Designing a minibinder for a Desulfomicrobium helix-turn-helix protein

The target is a helix-turn-helix protein from Desulfomicrobium, or possibly one domain of it.

Target sequence: MLELTKTLRTDGLVVISAAIPADRVDAVARAIVDAVEANIPADEVFPESTPGRVLAGARGLRGMTQAALAAVIGVHKSHISGMERGARPIGKGMAKKLGEALDMNWKVFLG

Starting binder: SVNKKFYKLIMKYYSDKQEEFTKEIPKEIKEKGKPITLKNIRKVLYKKFEEKAKKLKEKTGEEISEDVLLFIIKMIANLIMEEVESQ

The predicted pose of the binder on its target:
């Protein structure tokens, strides 16, 4: 007979205790994890807003190509494309150059 | 362009209803038991602005760039957070 106890904690969580055969521990532990995680909502559909995507949007709003923006700030086009893909980070100094070139608050380009 | 039209629409919406953005959005987040963070503000803004983008697409037949939408959301979220922190 499986004995199962429930104890309420002061933080609102419940501790469940049971004595189970040792050869069933992994299966039971997995079932508990699966049940708990199934009740956690899947991440809401919310597009990831990386600094690179923000840059692409800001540049697009200003109607500038990557090449045009690169020319304004004095870098190769590959710097802009790298930042937009997330292959190259946008540091504070670069964010300020981008803000100046796009006439926007540079803080939007930081994480 | 439809993206510029959308930007102007959102900036007017924010300007006309600044109290809703700076007071009601943080209140909504708190009522859900979540911290007032840029991420949580952006989630609320995405739902509101996505609706506006869909209505503009219906009127114009042109799709709003998602990257432009995300930029506008980040910009407004920063403005909201600055206002919240100054109060």
């Amino acid at each position: 007979m499986l004995e199962l106890t429930k104890t309420l904690r002061t933080d609102g969580l419940v501790v469940i205790s049971a004595a189970i055969p040792a050869d069933r521990v992994d299966a039971v532990a997995r079932a508990i994890v699966d049940a708990v995680e199934a009740n956690i909502p899947a991440d809401e559909v919310f597009p990831e807003s990386t600094p690179g995507r923000v840059l692409a949007g800001a540049r697009g709003l200003r109607g500038m190509t990557q090449a045009a923006l690169a020319a304004v700030i004095g870098v190769h086009k590959s710097h802009i494309s790298g930042m937009e893909r997330g292959a190259r980070p946008i540091g504070k100094g670069m964010a300020k150059k981008l803000g100046e070139a796009l006439d926007m608050n540079w803080k939007v380009f930081l994480g | 362009s439809v993206n510029k039209k959308f930007y102007k629409l959102i900036m007017k919406y924010y300007s006309d209803k600044q109290e809703e953005f700076t007071k009601e959005i943080p209140k909504e987040i708190k009522e859900k038991g979540k911290p007032i963070t840029l991420k949580n503000i952006r989630k609320v803004l995405y739902k509101k602005f996505e609706e506006k983008a869909k209505k503009l697409k219906e009127k114009t037949g042109e799709e709003i760039s998602e990257d432009v939408l995300l930029f506008i959301i980040k910009m407004i979220a920063n403005l909201i957070m600055e206002e919240v922190e100054s109060q």

All structures and binding effects described here are computed estimates that have not been measured in the lab.

1. What happens when the binder's glutamate 66 becomes glutamine? The calculation is essentially indifferent, so the starting design remains the template, the best design so far and the basis for the next mutant. Both side chains in the third helix only graze the target's Pro47 and Arg53, which may be why losing the charge matters little.

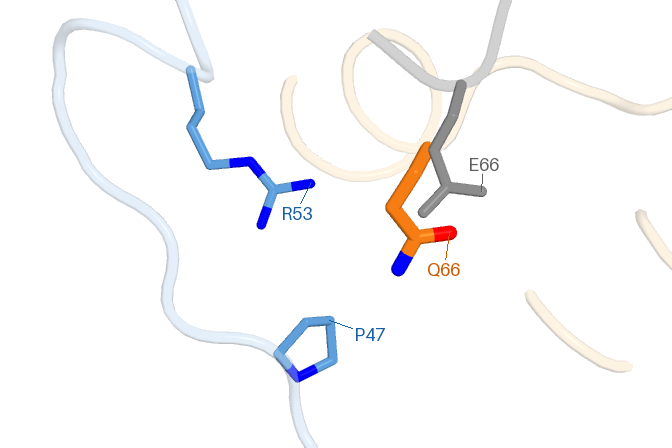
Glutamate 66 to glutamine beside Pro47 and Arg53, with the old side chain gray, the new one orange and target residues blue. These views use one predicted model apiece and draw its polar contacts as dashes; the text goes by what most predictions agree on, which may be fewer bonds.

2. How does tyrosine 7 to valine fare? It is a large predicted loss. Tyr7, in the binder's first helix, rests against the target's Leu61, while the mutant cannot be placed on the target with confidence. Valine may be too short to reach that leucine.

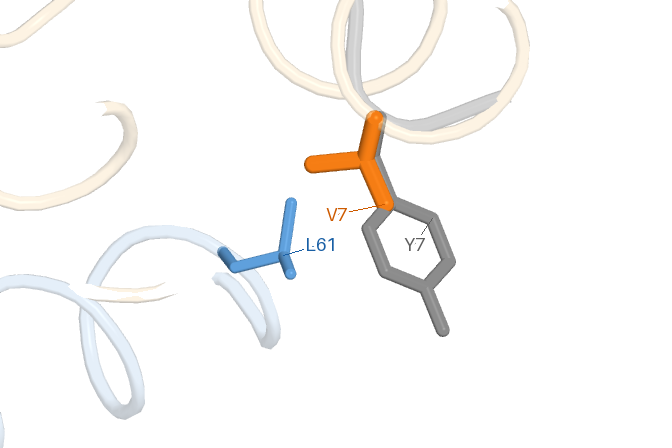
Tyrosine 7 to valine near the target's Leu61, with the mutant laid onto the template's pose.

3. What about phenylalanine 71 to isoleucine? This mutant is inferior by the score. From the third helix, Phe71 covers the target's Gly57, Ala58, Leu61, Met104 and Val108. No reliable pose emerges with isoleucine, which suggests that this nonpolar patch suits a broad, flat ring better than a smaller, branched side chain.

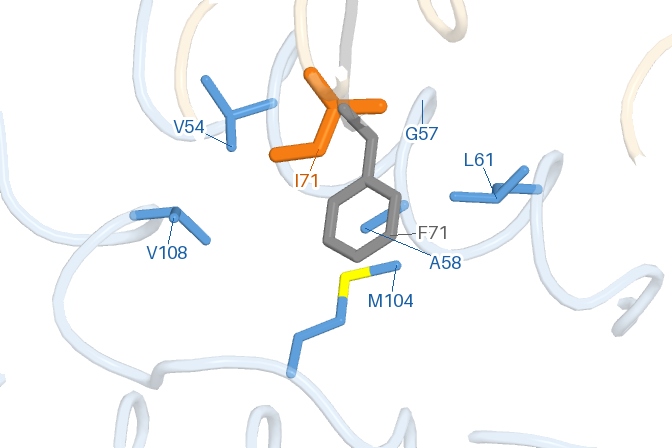
Phenylalanine 71 to isoleucine among the target's Val54, Gly57, Ala58, Leu61, Met104 and Val108.

4. What comes of combining arginine 42 to tyrosine, leucine 70 to tryptophan and lysine 74 to phenylalanine? The calculation strongly disfavors the trio, and its placement is uncertain. In the template, Arg42 only brushes the target's Phe46 and Ser49, and Leu70 leans on the target's Arg53. Lys74 lies against the target's Val54 and Val108 and hydrogen bonds to the backbone of Val108 and Leu110. Phenylalanine cannot supply those bonds, though crowding by any of the new rings could also be responsible.

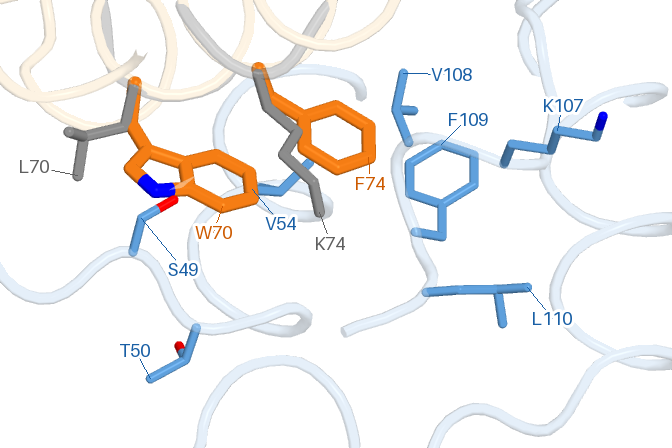
Leucine 70 to tryptophan and lysine 74 to phenylalanine, laid onto the template's pose near target residues including Ser49, Val54, Val108 and Leu110.

5. What does tyrosine 46 to tryptophan do? It brings a large predicted gain, and the mutant becomes the template. Both rings, projecting from the binder's second helix, sit against Phe46 and Pro47 in a target loop. Since the partners are unchanged, the contacts alone do not explain the gain, but tryptophan's wider ring may cover them more fully.

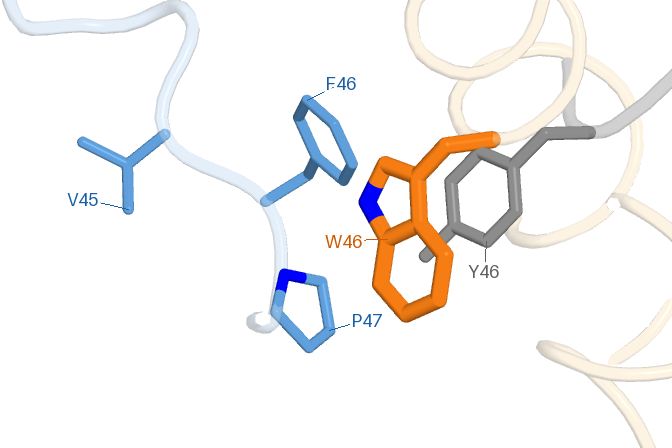
Tyrosine 46 to tryptophan beside the target's Val45, Phe46 and Pro47.

6. How do asparagine 3 to glutamine, valine 68 to methionine and phenylalanine 71 to leucine work together? The result is a much poorer predicted binder, with no dependable pose. The template's Asn3 hardly reaches the target's Leu61, its Val68 sits on the target's Gly57, and its Phe71 spans the nonpolar patch, now including Val54. Losing the ring is a plausible cause, given mutant 3, but the other substitutions may contribute.

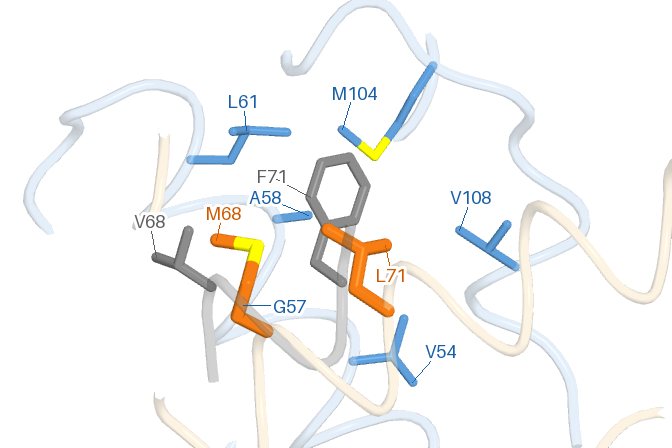
Phenylalanine 71 to leucine and valine 68 to methionine near target residues including Gly57, Leu61, Met104 and Val108.

7. And lysine 4 to arginine with phenylalanine 71 to glutamate and glutamine 87 to serine? This set is computed to be highly unfavorable, and the model finds no convincing complex. The binder's Lys4 only skims the target's Leu61, and Gln87, at the binder's end, has no consistent partner. Suspicion therefore falls on Glu71, which would bring a charge into a nonpolar patch, although it is not tested alone.

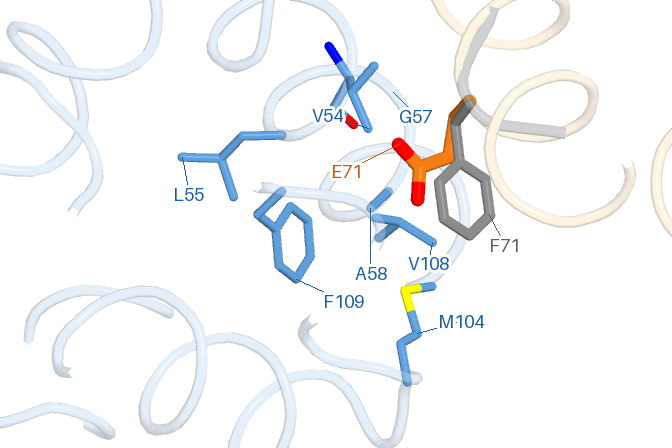
Phenylalanine 71 to glutamate, laid onto the template's pose near target residues including Val54, Ala58, Met104 and Val108.

8. What follows from tryptophan 46 to phenylalanine, aspartate 67 to glutamate and lysine 74 to leucine? The mutant is far inferior by the score, and its position on the target is unresolved. The template's Asp67 forms a salt bridge with the target's Arg53 and touches Ala56; glutamate keeps the charge but lengthens the reach. The other substitutions shrink the ring facing the target's Phe46 and Pro47 and remove the amine of the binder's Lys74. Their effects cannot be separated.

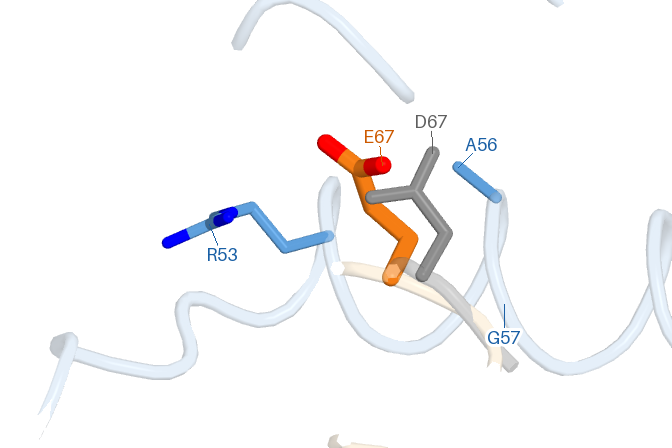
Aspartate 67 to glutamate near the target's Arg53, Ala56 and Gly57.

9. How does arginine 42 to methionine compare? The calculation favors it, making this the new template. Arg42, in the second helix, makes only a glancing contact with the target's Ser49, whereas methionine settles against the target's Phe46. A flexible, nonpolar side chain seems a good match for that aromatic ring.

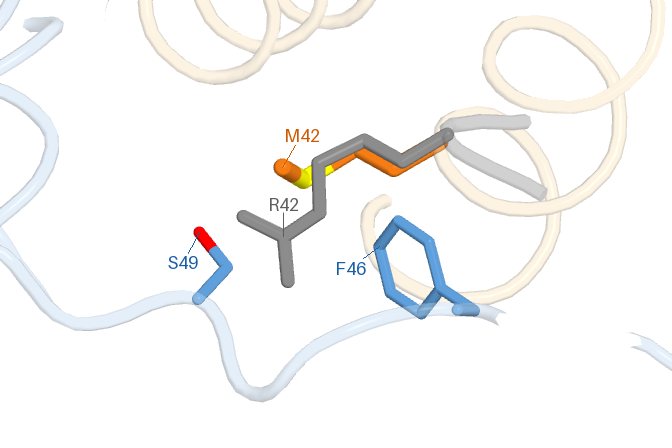
Arginine 42 to methionine beside the target's Phe46 and Ser49.

10. What is the effect of glutamate 50 to leucine, aspartate 67 to asparagine and asparagine 78 to isoleucine? Together they give a better predicted binder, and all three are carried forward. Glu50 has no regular partner, but Leu50 lies against the target's Glu44. Asn67 replaces the salt bridge to the target's Arg53 with a hydrogen bond and nestles against Arg53 and Ala56. Ile78 presses on the target's Lys107 and Val108, which Asn78 scarcely meets. The pose also shifts, and the binder's Glu82 gains a salt bridge to Lys107. Extra nonpolar contact may help, but no single substitution can take the credit.

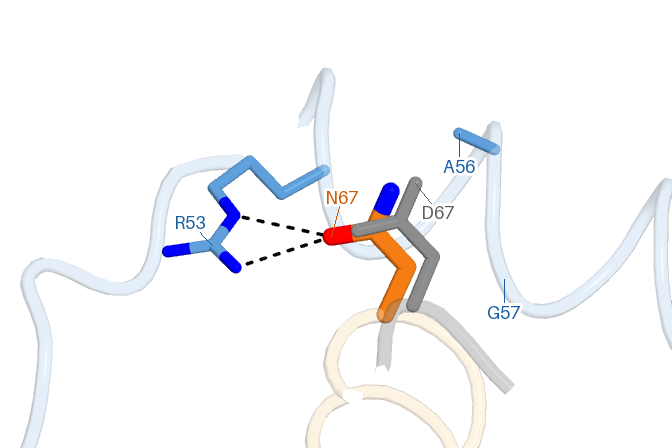
Aspartate 67 to asparagine near the target's Arg53, Ala56 and Gly57.

11. Where do tryptophan 46 to leucine, lysine 54 to glutamate and asparagine 67 to aspartate lead? They amount to a predicted loss. In the template's shifted pose, Trp46 covers the target's Val45, Phe46 and Pro47 and hydrogen bonds to the backbone of Glu44; leucine reaches only Phe46. Glu54 loses the salt bridges that Lys54 makes with the target's Asp43 and Glu44, and may be repelled by them. Asp67 regains its bridge to the target's Arg53, while the binder's Leu70 loses touch with Pro47. A weaker hold around the target's loop could account for the decline.

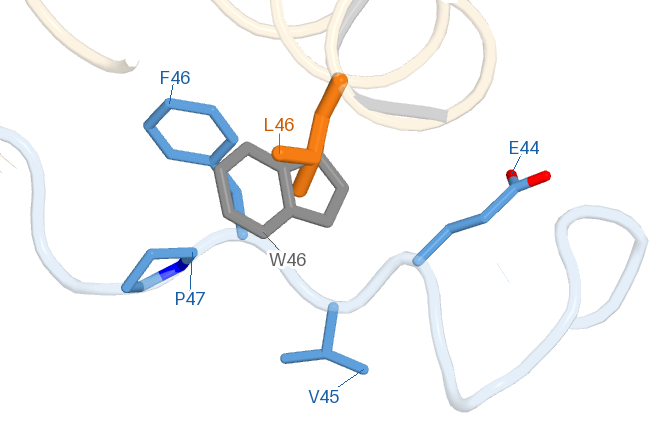
Tryptophan 46 to leucine near the target's Glu44, Val45, Phe46 and Pro47, with the template laid onto the mutant's pose.

12. What about tyrosine 7 to leucine, lysine 54 to arginine and lysine 74 to histidine? The combination is heavily disfavored by the calculation. Leu7 still meets the target's Leu61, Arg54 keeps the bridges to the target's Asp43 and Glu44, and the binder's Glu66 gains contact with the target's Arg53. His74, however, retains only the packing against the target's Val108, losing Val54 and the backbone hydrogen bonds. That is the most visible damage, though removing the ring at binder position 7 may also matter.

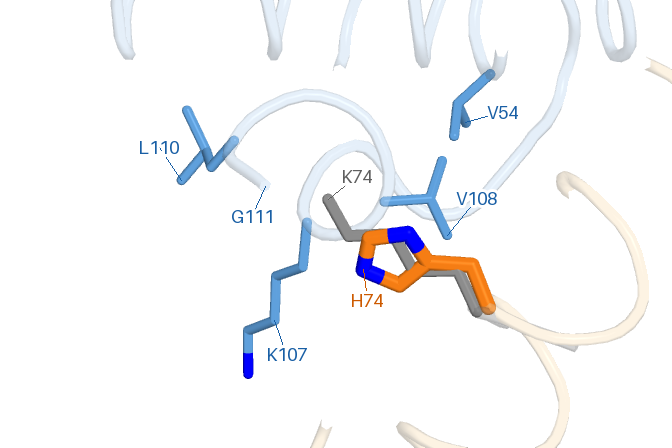
Lysine 74 to histidine near the target's Val54, Lys107, Val108, Leu110 and Gly111.

13. What does lysine 54 to arginine do alone? Predicted binding is about the same, and the template stays. This time the arginine in the second helix makes no lasting contact, so the bridges to the target's Asp43 and Glu44 appear dispensable. This points to the other two substitutions as the likelier trouble in mutant 12.

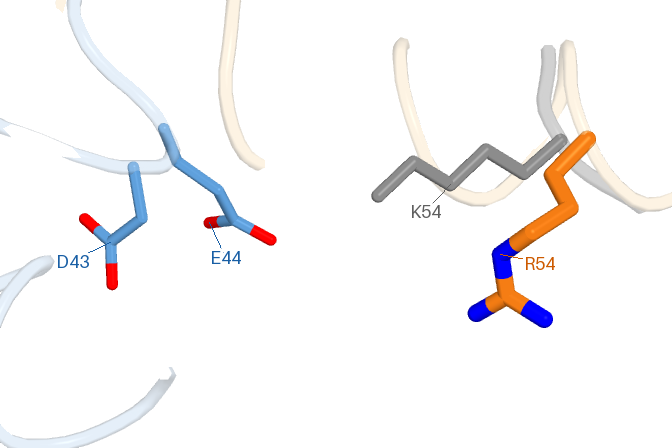
Lysine 54 to arginine near the target's Asp43 and Glu44.

14. And asparagine 67 to aspartate by itself? The score hardly moves, so Asn67 is kept. Both side chains rest on the target's Arg53 and Ala56, with asparagine offering Arg53 a hydrogen bond and aspartate a salt bridge. Either seems to serve, suggesting that the gain in mutant 10 and the loss in mutant 11 arise mainly elsewhere.

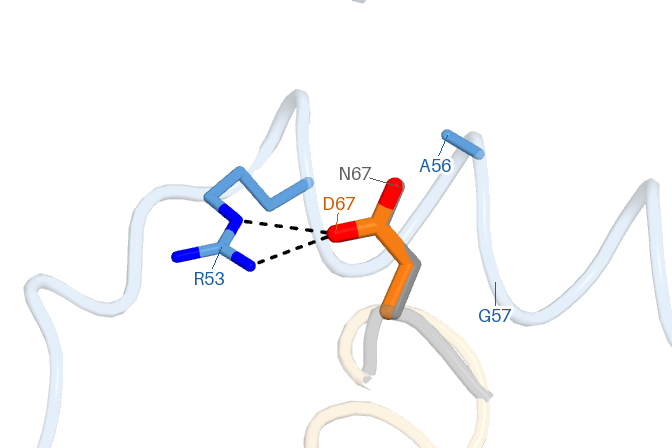
Asparagine 67 to aspartate beside the target's Arg53, Ala56 and Gly57.

15. How does valine 68 to leucine turn out? It is computed to be roughly neutral and is not adopted. Valine touches the target's Gly57, while the longer leucine meets Leu61 instead, apparently trading one small contact for another.

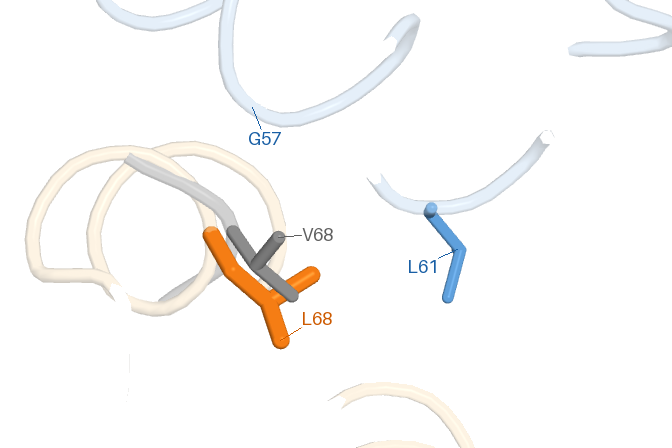
Valine 68 to leucine near the target's Gly57 and Leu61.

16. What happens with glutamate 82 to threonine? There is no clear predicted gain or loss, and the template stands. Glu82, late in the third helix, forms a salt bridge with the target's Lys107, whereas threonine has no stable partner. The bridge may add little because water competes for both charges.

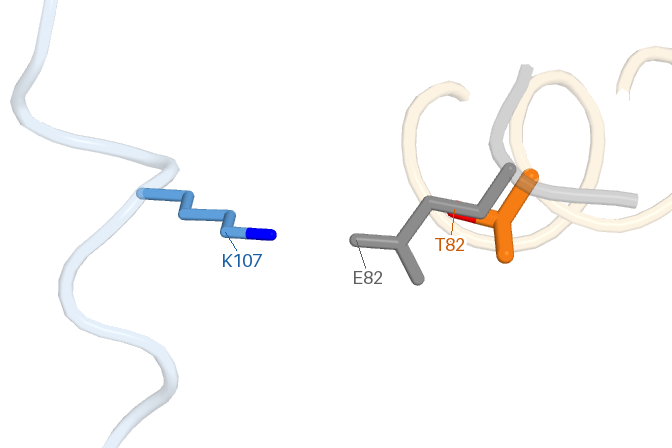
Glutamate 82 to threonine near the target's Lys107.

The best design overall is mutant 10, a far better predicted binder than the start, with a confidently modelled interface. It carries arginine 42 to methionine, tyrosine 46 to tryptophan, glutamate 50 to leucine, aspartate 67 to asparagine and asparagine 78 to isoleucine.

Final binder: SVNKKFYKLIMKYYSDKQEEFTKEIPKEIKEKGKPITLKNIMKVLWKKFLEKAKKLKEKTGEEISENVLLFIIKMIAILIMEEVESQ

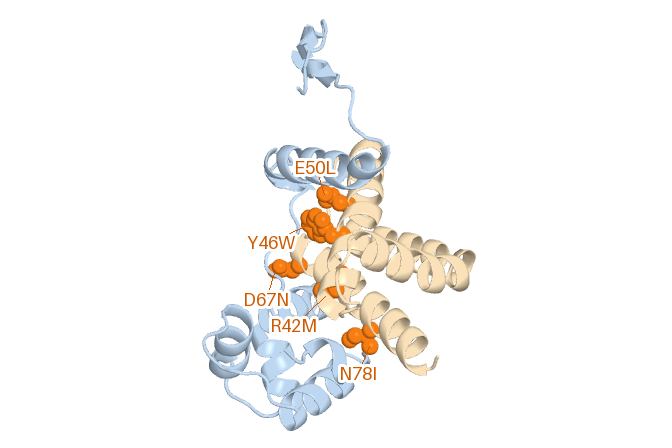
The final complex, with the target pale blue, the binder pale orange and side chains that differ from the start shown as orange spheres.

For this target, the predictions favor covering two nonpolar areas. The loop around its Phe46 and Pro47 suits tryptophan at binder position 46, supported by methionine at 42. The patch around its Gly57, Leu61, Met104 and Val108 suits phenylalanine at binder position 71, with tyrosine at 7 alongside. The binder's Lys74 looks worth keeping for its hydrogen bonds to the target's backbone, although it is never replaced alone. Leucine at 50 and isoleucine at 78 are favored as part of a combination.

The calculation accepts asparagine or aspartate at binder position 67, opposite the target's Arg53, and tolerates the single substitutions tried at 54, 66, 68 and 82. Salt bridges seem to count for less than close packing. The predictions argue against shrinking the rings at 7, 46 and 71, putting a charge at 71, or giving up the lysine at 74.